# Fitting a minibinder to a rhodanese-like protein

The surface covered by the binder combined a hydrophobic patch, an exposed strand edge and a polar border containing serines and arginines. It belonged to a rhodanese-like domain-containing protein from Cylindrospermopsis. All structures and binding outcomes described here were computed rather than measured.

Target sequence: MSNLTAEASELIARLRWGQPALTIVDLRDRPTYNHHRITGAISIPLGNLAERAKSSIHQDRQIYVYGENDMHATQGANILESAGFRNVGIISGGLPAWKTFGGPTEGFKP

Starting minibinder, 79 residues: SMTLTEYVKKELEKFRKEGKPKGPALITLRDKNGEVEPAGFVNLKELSKSDINAIEFLEKNYLKDGYKVEVRAMSDYFQ

Modelled complex:
């Protein structure tokens, strides 16, 4: 399957008005996630990604990942695809792009 | 006890009574200590096959471990 890249603005619109039918995964380490993250993103750092994803996410689910940058996100997407997840994409520009387009975020210090 | 599917349907009726936008929602899991973890995004008005599979997966893997499932309209997160 070709690499799926999503613009933050499109995903935000799906969460706001559309048909989400998706799961977002934050690949950054847990302390970084706790500090500031996309609202609703599941914390699964890269090192345990395949194992944790299999126990947390149905294999047919559309998954979008983000990390420290798009290279980190692509690495995570490749791991998930190798683990049997069929519908994996990345959020282009990660959390910074999400914030730029006004997406909801959470954390200890926004 | 109530299945996750029955719980989701009950929350949809609550959204209707409160006048909140129907459809997009975040599912979260609350453990016995009150800690909350996200569990995905669904459309409560029209659950897709993917949404149904995700909800059933959560029921299979989490409700029996004492997690409480909560649903929040995405409109609450956009202002």
């Amino acid at each position: 399957m070709s690499n799926l890249t999503a613009e933050a603005s499109e995903l935000i619109a799906r969460l706001r008005w559309g048909q989400p039918a998706l799961t977002i995964v934050d690949l950054r380490d847990r302390p970084t996630y706790n500090h500031h993250r996309i609202t609703g993103a599941i914390s699964i750092p890269l090192g345990n990604l395949a194992e944790r994803a299999k126990s947390s996410i149905h294999q047919d689910r559309q998954i979008y990942v983000y990390g420290e940058n798009d290279m980190h996100a692509t690495q995570g997407a490749n791991i998930l695809e190798s683990a049997g997840f069929r519908n994996v994409g990345i959020i282009s520009g990660g959390l910074p792009a999400w914030k730029t387009f006004g997406g909801p975020t959470e954390g200890f210090k926004p | 006890s109530m299945t996750l599917t029955e719980y989701v349907k009950k929350e949809l009726e609550k959204f209707r009574k409160e006048g909140k936008p129907k459809g997009p929602a975040l599912i979260t899991l609350r453990d016995k200590n009150g800690e909350v973890e996200p569990a995905g995004f669904v459309n409560l008005k029209e659950l897709s096959k993917s949404d149904i599979n995700a909800i059933e997966f959560l029921e299979k893997n989490y409700l029996k471990d004492g997690y409480k499932v909560e649903v929040r309209a995405m409109s609450d997160y956009f202002q």

Each mutant was built from and compared with the reference, the best design so far. Edits always refer to binder positions and were carried forward only where stated.

## 1. F41H and S48T

Binder Phe41, in the second strand, lay against target Leu15, Pro20, Leu22, Ile24 and Gly40, while loop residue Ser48 grazed target Ala21. The edits pushed predicted binding downward. His41 kept the backbone hydrogen bonds to target Leu22 and Arg61 but lost Ile24 and Gly40. The smaller, more polar ring probably filled the patch less well.

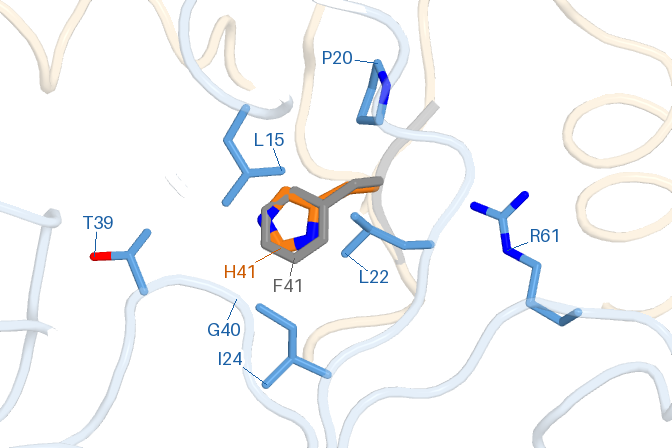
F41H beside target Leu15, Leu22 and Ile24, with the old side chain gray, the new one orange and target residues blue. Here and below, any dashes link polar atoms that lie close in one sampled model; the text goes by what most predictions agree on, which may be fewer bonds.

## 2. E37Q and D51L

Binder Glu37, in the second strand, formed a salt bridge with target Arg30, as did Asp51, in the second helix, with target Arg61. Following the edits, the complex showed greatly impaired predicted binding. The binder could not be placed reliably, so lost charge pairing was only a plausible explanation.

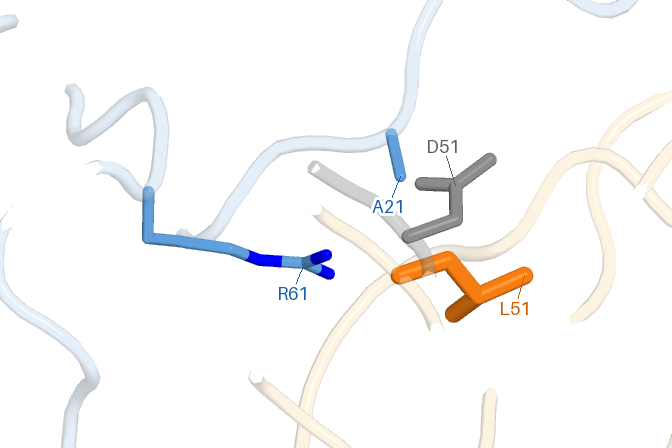
D51L near target Ala21 and Arg61.

## 3. G40D and F57Q

Binder Gly40, in the second strand, hardly reached the target; Phe57, in the second helix, covered target Ser55 through His58. These edits had a roughly neutral influence on predicted binding. Asp40 hydrogen-bonded to target Thr23 and paired with Arg61, while Gln57 bonded to the target's Ser55 backbone. New polar contacts may have offset reduced packing.

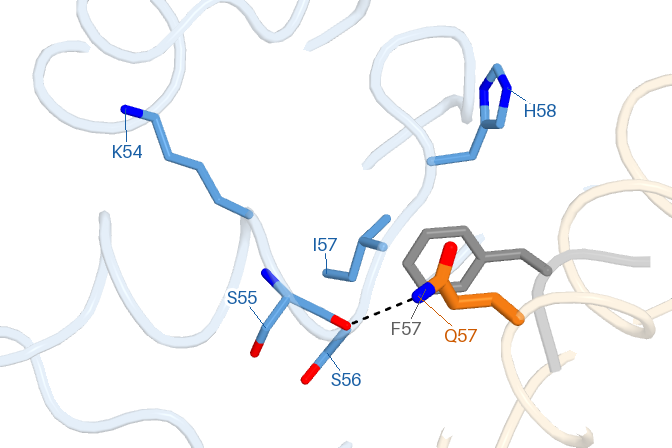
F57Q alongside target Lys54 through His58.

## 4. P24D, E37I and S50D

Binder Pro24, in the first strand, touched target Leu15, Trp17 and Pro20. Glu37 paired with target Arg30, and Ser50 hydrogen-bonded to target Arg61. The edits drove modelled binding sharply downward. Asp24 gained a backbone bond to target Leu15, but Ile37 and Asp50 largely lost their partners. Those losses, or a charge beside the hydrophobic patch, could have been responsible.

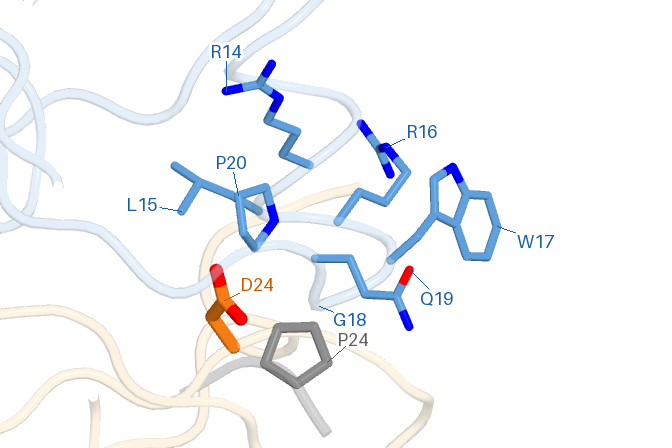
P24D near target Leu15, Trp17 and Pro20.

## 5. N53E and F57K

In the binder's second helix, Asn53 rested on target His58 and Phe57 on target Ser55 through His58. Following the edits, the complex showed essentially unchanged predicted binding. Lys57 retained most of the packing and bonded to the target's Lys54 backbone, perhaps balancing repulsion between Glu53 and target Asp60.

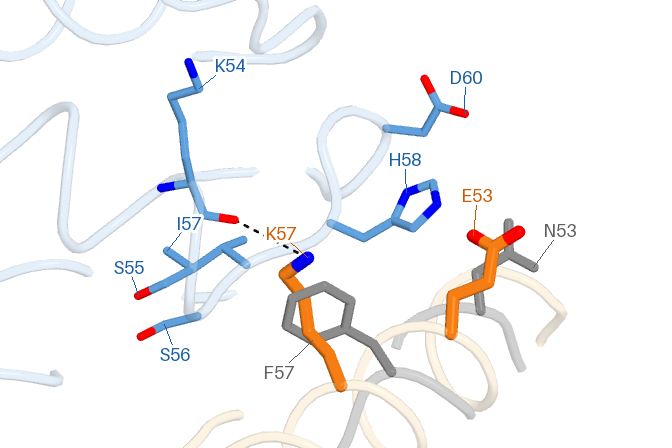
F57K and N53E beside target Lys54 through His58 and Asp60.

## 6. F41E and N43H

Binder Phe41 occupied the hydrophobic patch, and its strand neighbor Asn43 hydrogen-bonded to target Gln19. These edits were predicted to disfavor binding. The binder shifted, leaving both new residues with only glancing contacts. A carboxylate is costly to remove from water, which probably made Glu41 a poor fit for the patch.

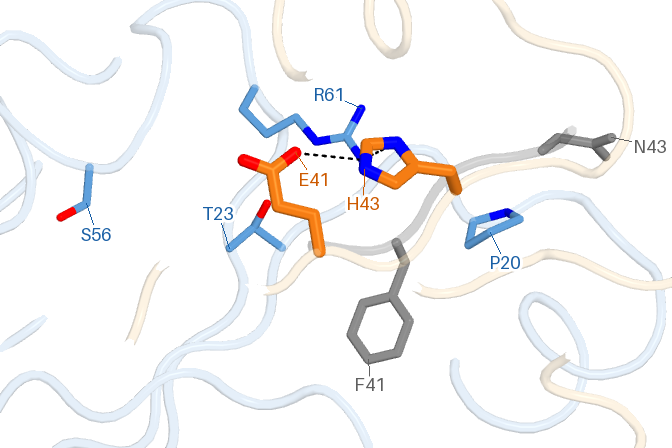
F41E and N43H near target Thr23 and Arg61, with the old binder laid onto the new pose.

## 7. E37Y and D51Y

Binder Glu37 and Asp51 paired with target Arg30 and Arg61, respectively. Replacing them with tyrosines pushed predicted binding steeply downward. No dependable arrangement of the complex emerged. As in mutant 2, at least one of the acids seemed important in this reference, though neither was tested alone.

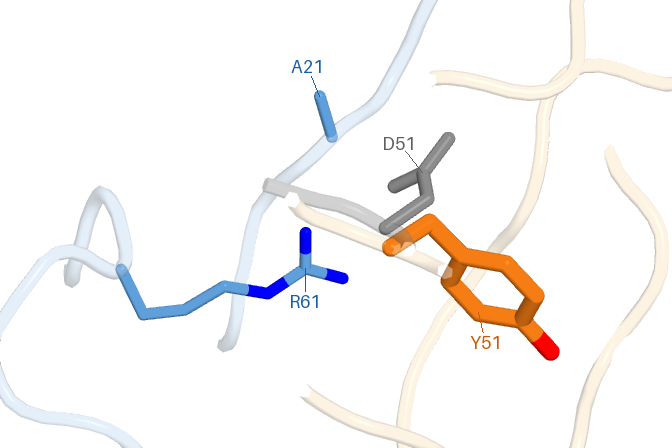
D51Y near target Ala21 and Arg61, with the mutant laid onto the earlier design's pose.

## 8. F41D and M74F

Binder Phe41 and loop residue Met74 both leaned on target Leu15. Following the edits, the complex showed severely impaired computed binding. In a shifted pose, Phe74 reached target Leu15, Thr39 and Pro104, but Asp41 lost the original packing and backbone bonds. The added ring apparently could not compensate for the disrupted strand contact.

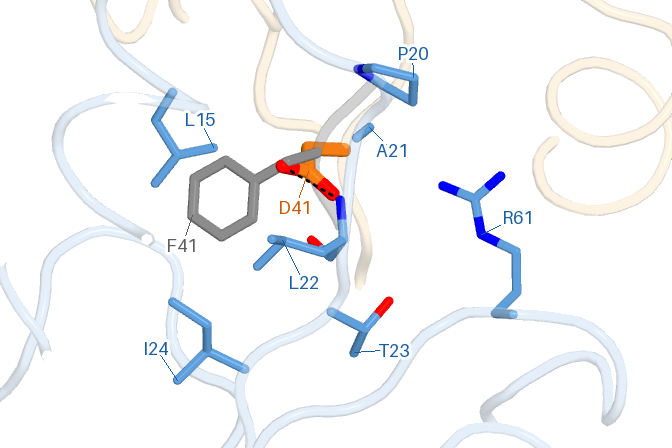
F41D near target Leu15, Leu22, Ile24 and Arg61.

## 9. L26V and S50N

Binder Leu26, in the first strand, touched target Gly40, and helical Ser50 bonded to target Arg61. The edits disfavored binding in the prediction. Both contacts survived, and Asn50 added a bond to the target's Asp60 backbone. Binder Asn43 lost its bond to target Gln19, but the contacts offered no clear explanation.

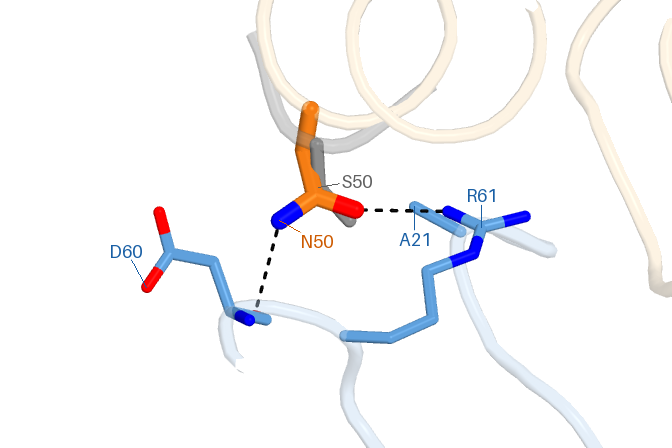
S50N beside target Ala21, Asp60 and Arg61.

## 10. P24S and F57L

Binder Pro24 lay against target Leu15, Trp17 and Pro20, and Phe57 against target Ser55 through His58. The edits pushed predicted binding strongly upward, and this mutant became the reference.

Ser24 hydrogen-bonded to the target's Leu15 backbone through both backbone and side chain, while Leu57 still covered target Ser56 through His58. Unlike proline, serine has a backbone NH and a hydroxyl to offer, which may have helped. The contributions of the two edits could not be separated.

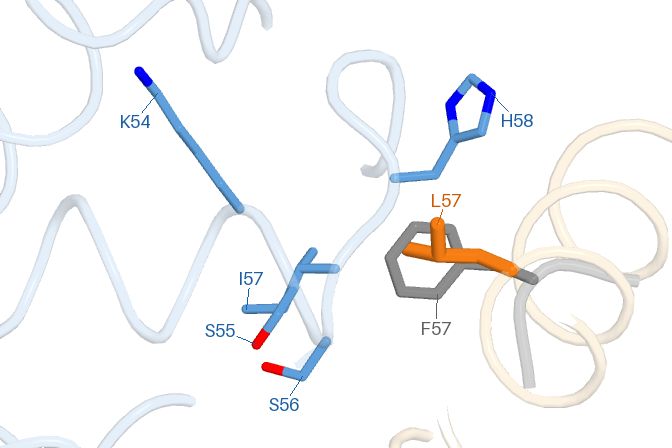
F57L alongside target Ser56, Ile57 and His58.

## 11. K22E, G23H and P38N

In a binder loop, Lys22 touched target Trp17 and Gly23 skimmed the surrounding surface. Strand residue Pro38 rested on target Gly40 and Ala41. Following the edits, the complex showed improved predicted binding, and all three were carried into the reference.

Glu22 formed a salt bridge with target Arg16, His23 bonded to the target backbone from Arg16 through Gly18, and Asn38 bonded to the target's Ser56 backbone. Binder Glu35 replaced Glu37 as the partner of target Arg30. A better-anchored loop plausibly contributed to the gain.

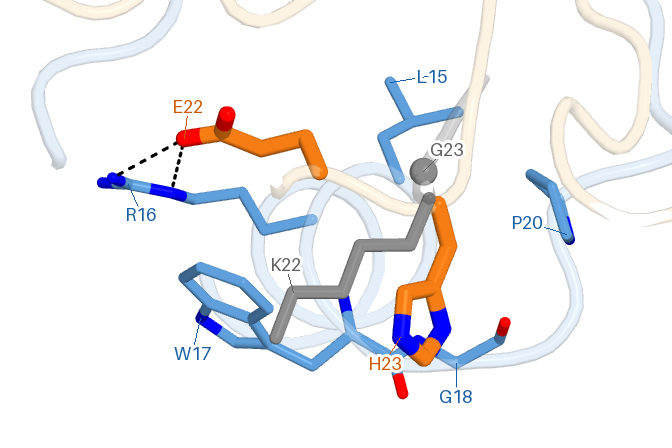
G23H and K22E beside target Arg16, Trp17 and Gly18.

## 12. E22N, E35T and G40E

Binder loop residues Glu22 and Glu35 paired with target Arg16 and Arg30, while binder Gly40 made little contact. The edits had an approximately neutral influence on modelled binding. The old salt bridges disappeared, but Glu40 engaged target Thr23 and Arg61, possibly making up the difference.

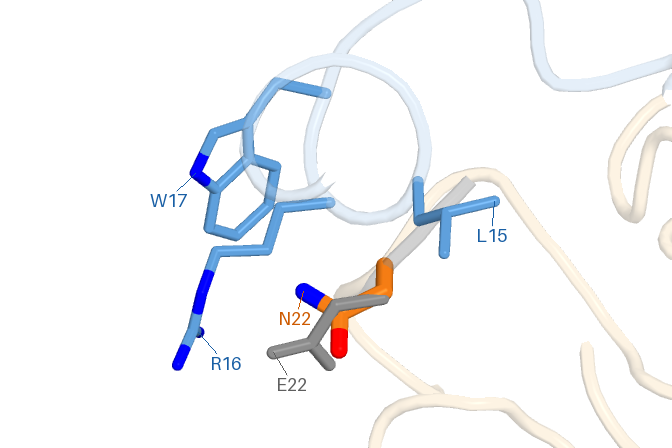
E22N near target Leu15, Arg16 and Trp17.

## 13. H23G and L57K

Binder His23 held target Arg16 through Gly18, and Leu57 covered target Ser56 through His58. The edits sent predicted binding far downward. Gly23 lost those bonds, and neighboring Glu22 released target Arg16 and Trp17, suggesting a loosened loop. Lys57 bonded to the target's Lys54 backbone but lost His58. Although tolerated in mutant 5, lysine may have been a poorer substitute for leucine.

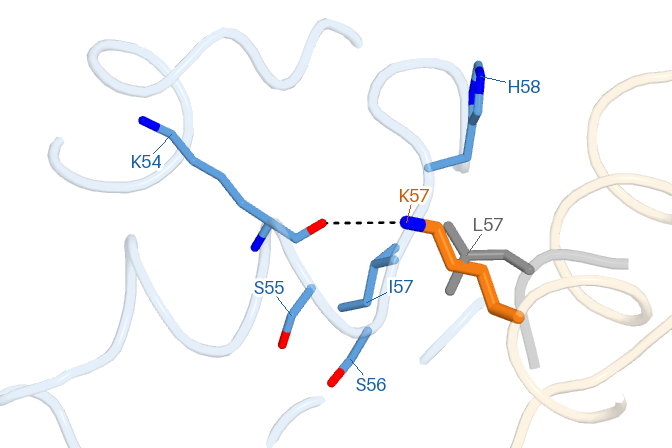
L57K alongside target Lys54 through His58.

## 14. E22W and H23T

Binder Glu22 paired with target Arg16, and His23 bonded along the adjoining target backbone. Following the edits, the complex showed little change in predicted binding. Trp22 lay against target Leu15 and Arg16, while Thr23 preserved bonds to target Arg16 and Gly18. Packing apparently could replace the salt bridge while the loop stayed attached.

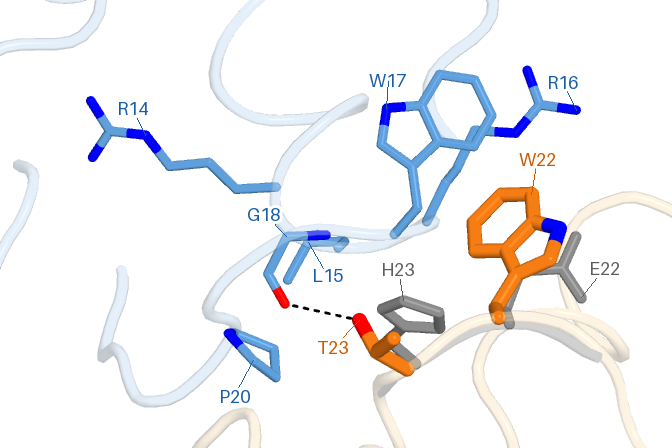
H23T and E22W beside target Leu15 through Gly18.

## 15. L26Y, L57G and Y62Q

Binder Leu26 touched target Thr39 and Gly40. In the second helix, Leu57 covered target Ser56 through His58, and Tyr62 bonded to target Ser55 and Ser56. These edits were predicted to disfavor binding strongly. Tyr26 only brushed target Thr39, Gly57 had no lasting contact, and Gln62 kept only target Ser56. Lost packing was a likely cause, and glycine may also have destabilized the helix.

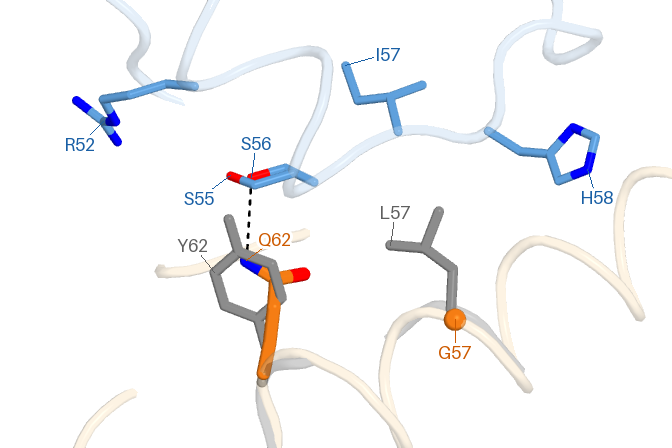
Y62Q and L57G near target Ser55 through His58.

## 16. H23G, F41D and V42I

Binder His23 held target Arg16 through Gly18, Phe41 filled the hydrophobic patch, and adjacent Val42 grazed target Pro20 and Arg61. The edits moved computed binding downward. Asp41 kept its backbone bonds but lost target Ile24 and Gly40, and Ile42 remained peripheral. Binder Gly23 and Glu22 largely disengaged, so both loop and patch probably suffered.

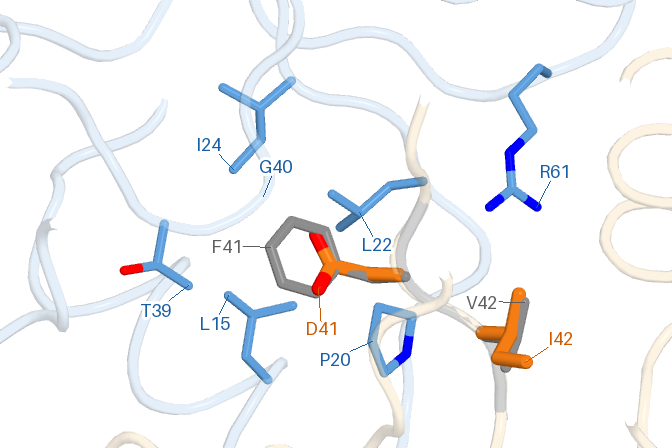
F41D and V42I near target Pro20, Leu22, Ile24 and Arg61.

## The resulting design

The best design was mutant 11, carrying K22E, G23H, P24S, P38N and F57L. Its interface was modelled with confidence, and its predicted binding was far better than at the start.

Final sequence: SMTLTEYVKKELEKFRKEGKPEHSALITLRDKNGEVENAGFVNLKELSKSDINAIELLEKNYLKDGYKVEVRAMSDYFQ

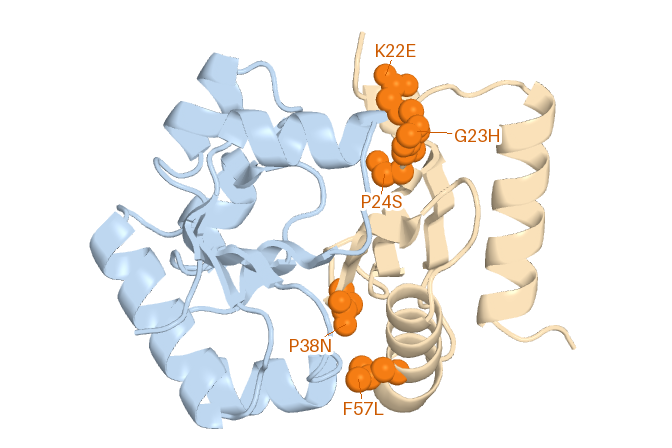
The final complex, with the target pale blue, the binder pale orange and side chains that differ from the start as orange spheres.

## What the target wanted from a binder

Because edits came in groups, preferences at single positions remained inferences. The predictions favored phenylalanine at binder position 41, covering target Leu15, Leu22 and Ile24 while its backbone paired with the strand edge. Nearby, they favored serine at 24 and a hydrogen-bonding residue, histidine or threonine, at 23. Position 22 could meet target Arg16 through either charge or packing.

Around this center, the favored binders kept Leu26 against target Gly40, placed Leu57 and Tyr62 along target Ser55 through His58, and offered Ser50 and Asp51 to target Arg61. An acid at 35 or 37 usually met target Arg30.

The predictions argued against histidine or acids at 41, glycine at 23 or 57, and removing the charges at 37 and 51 together.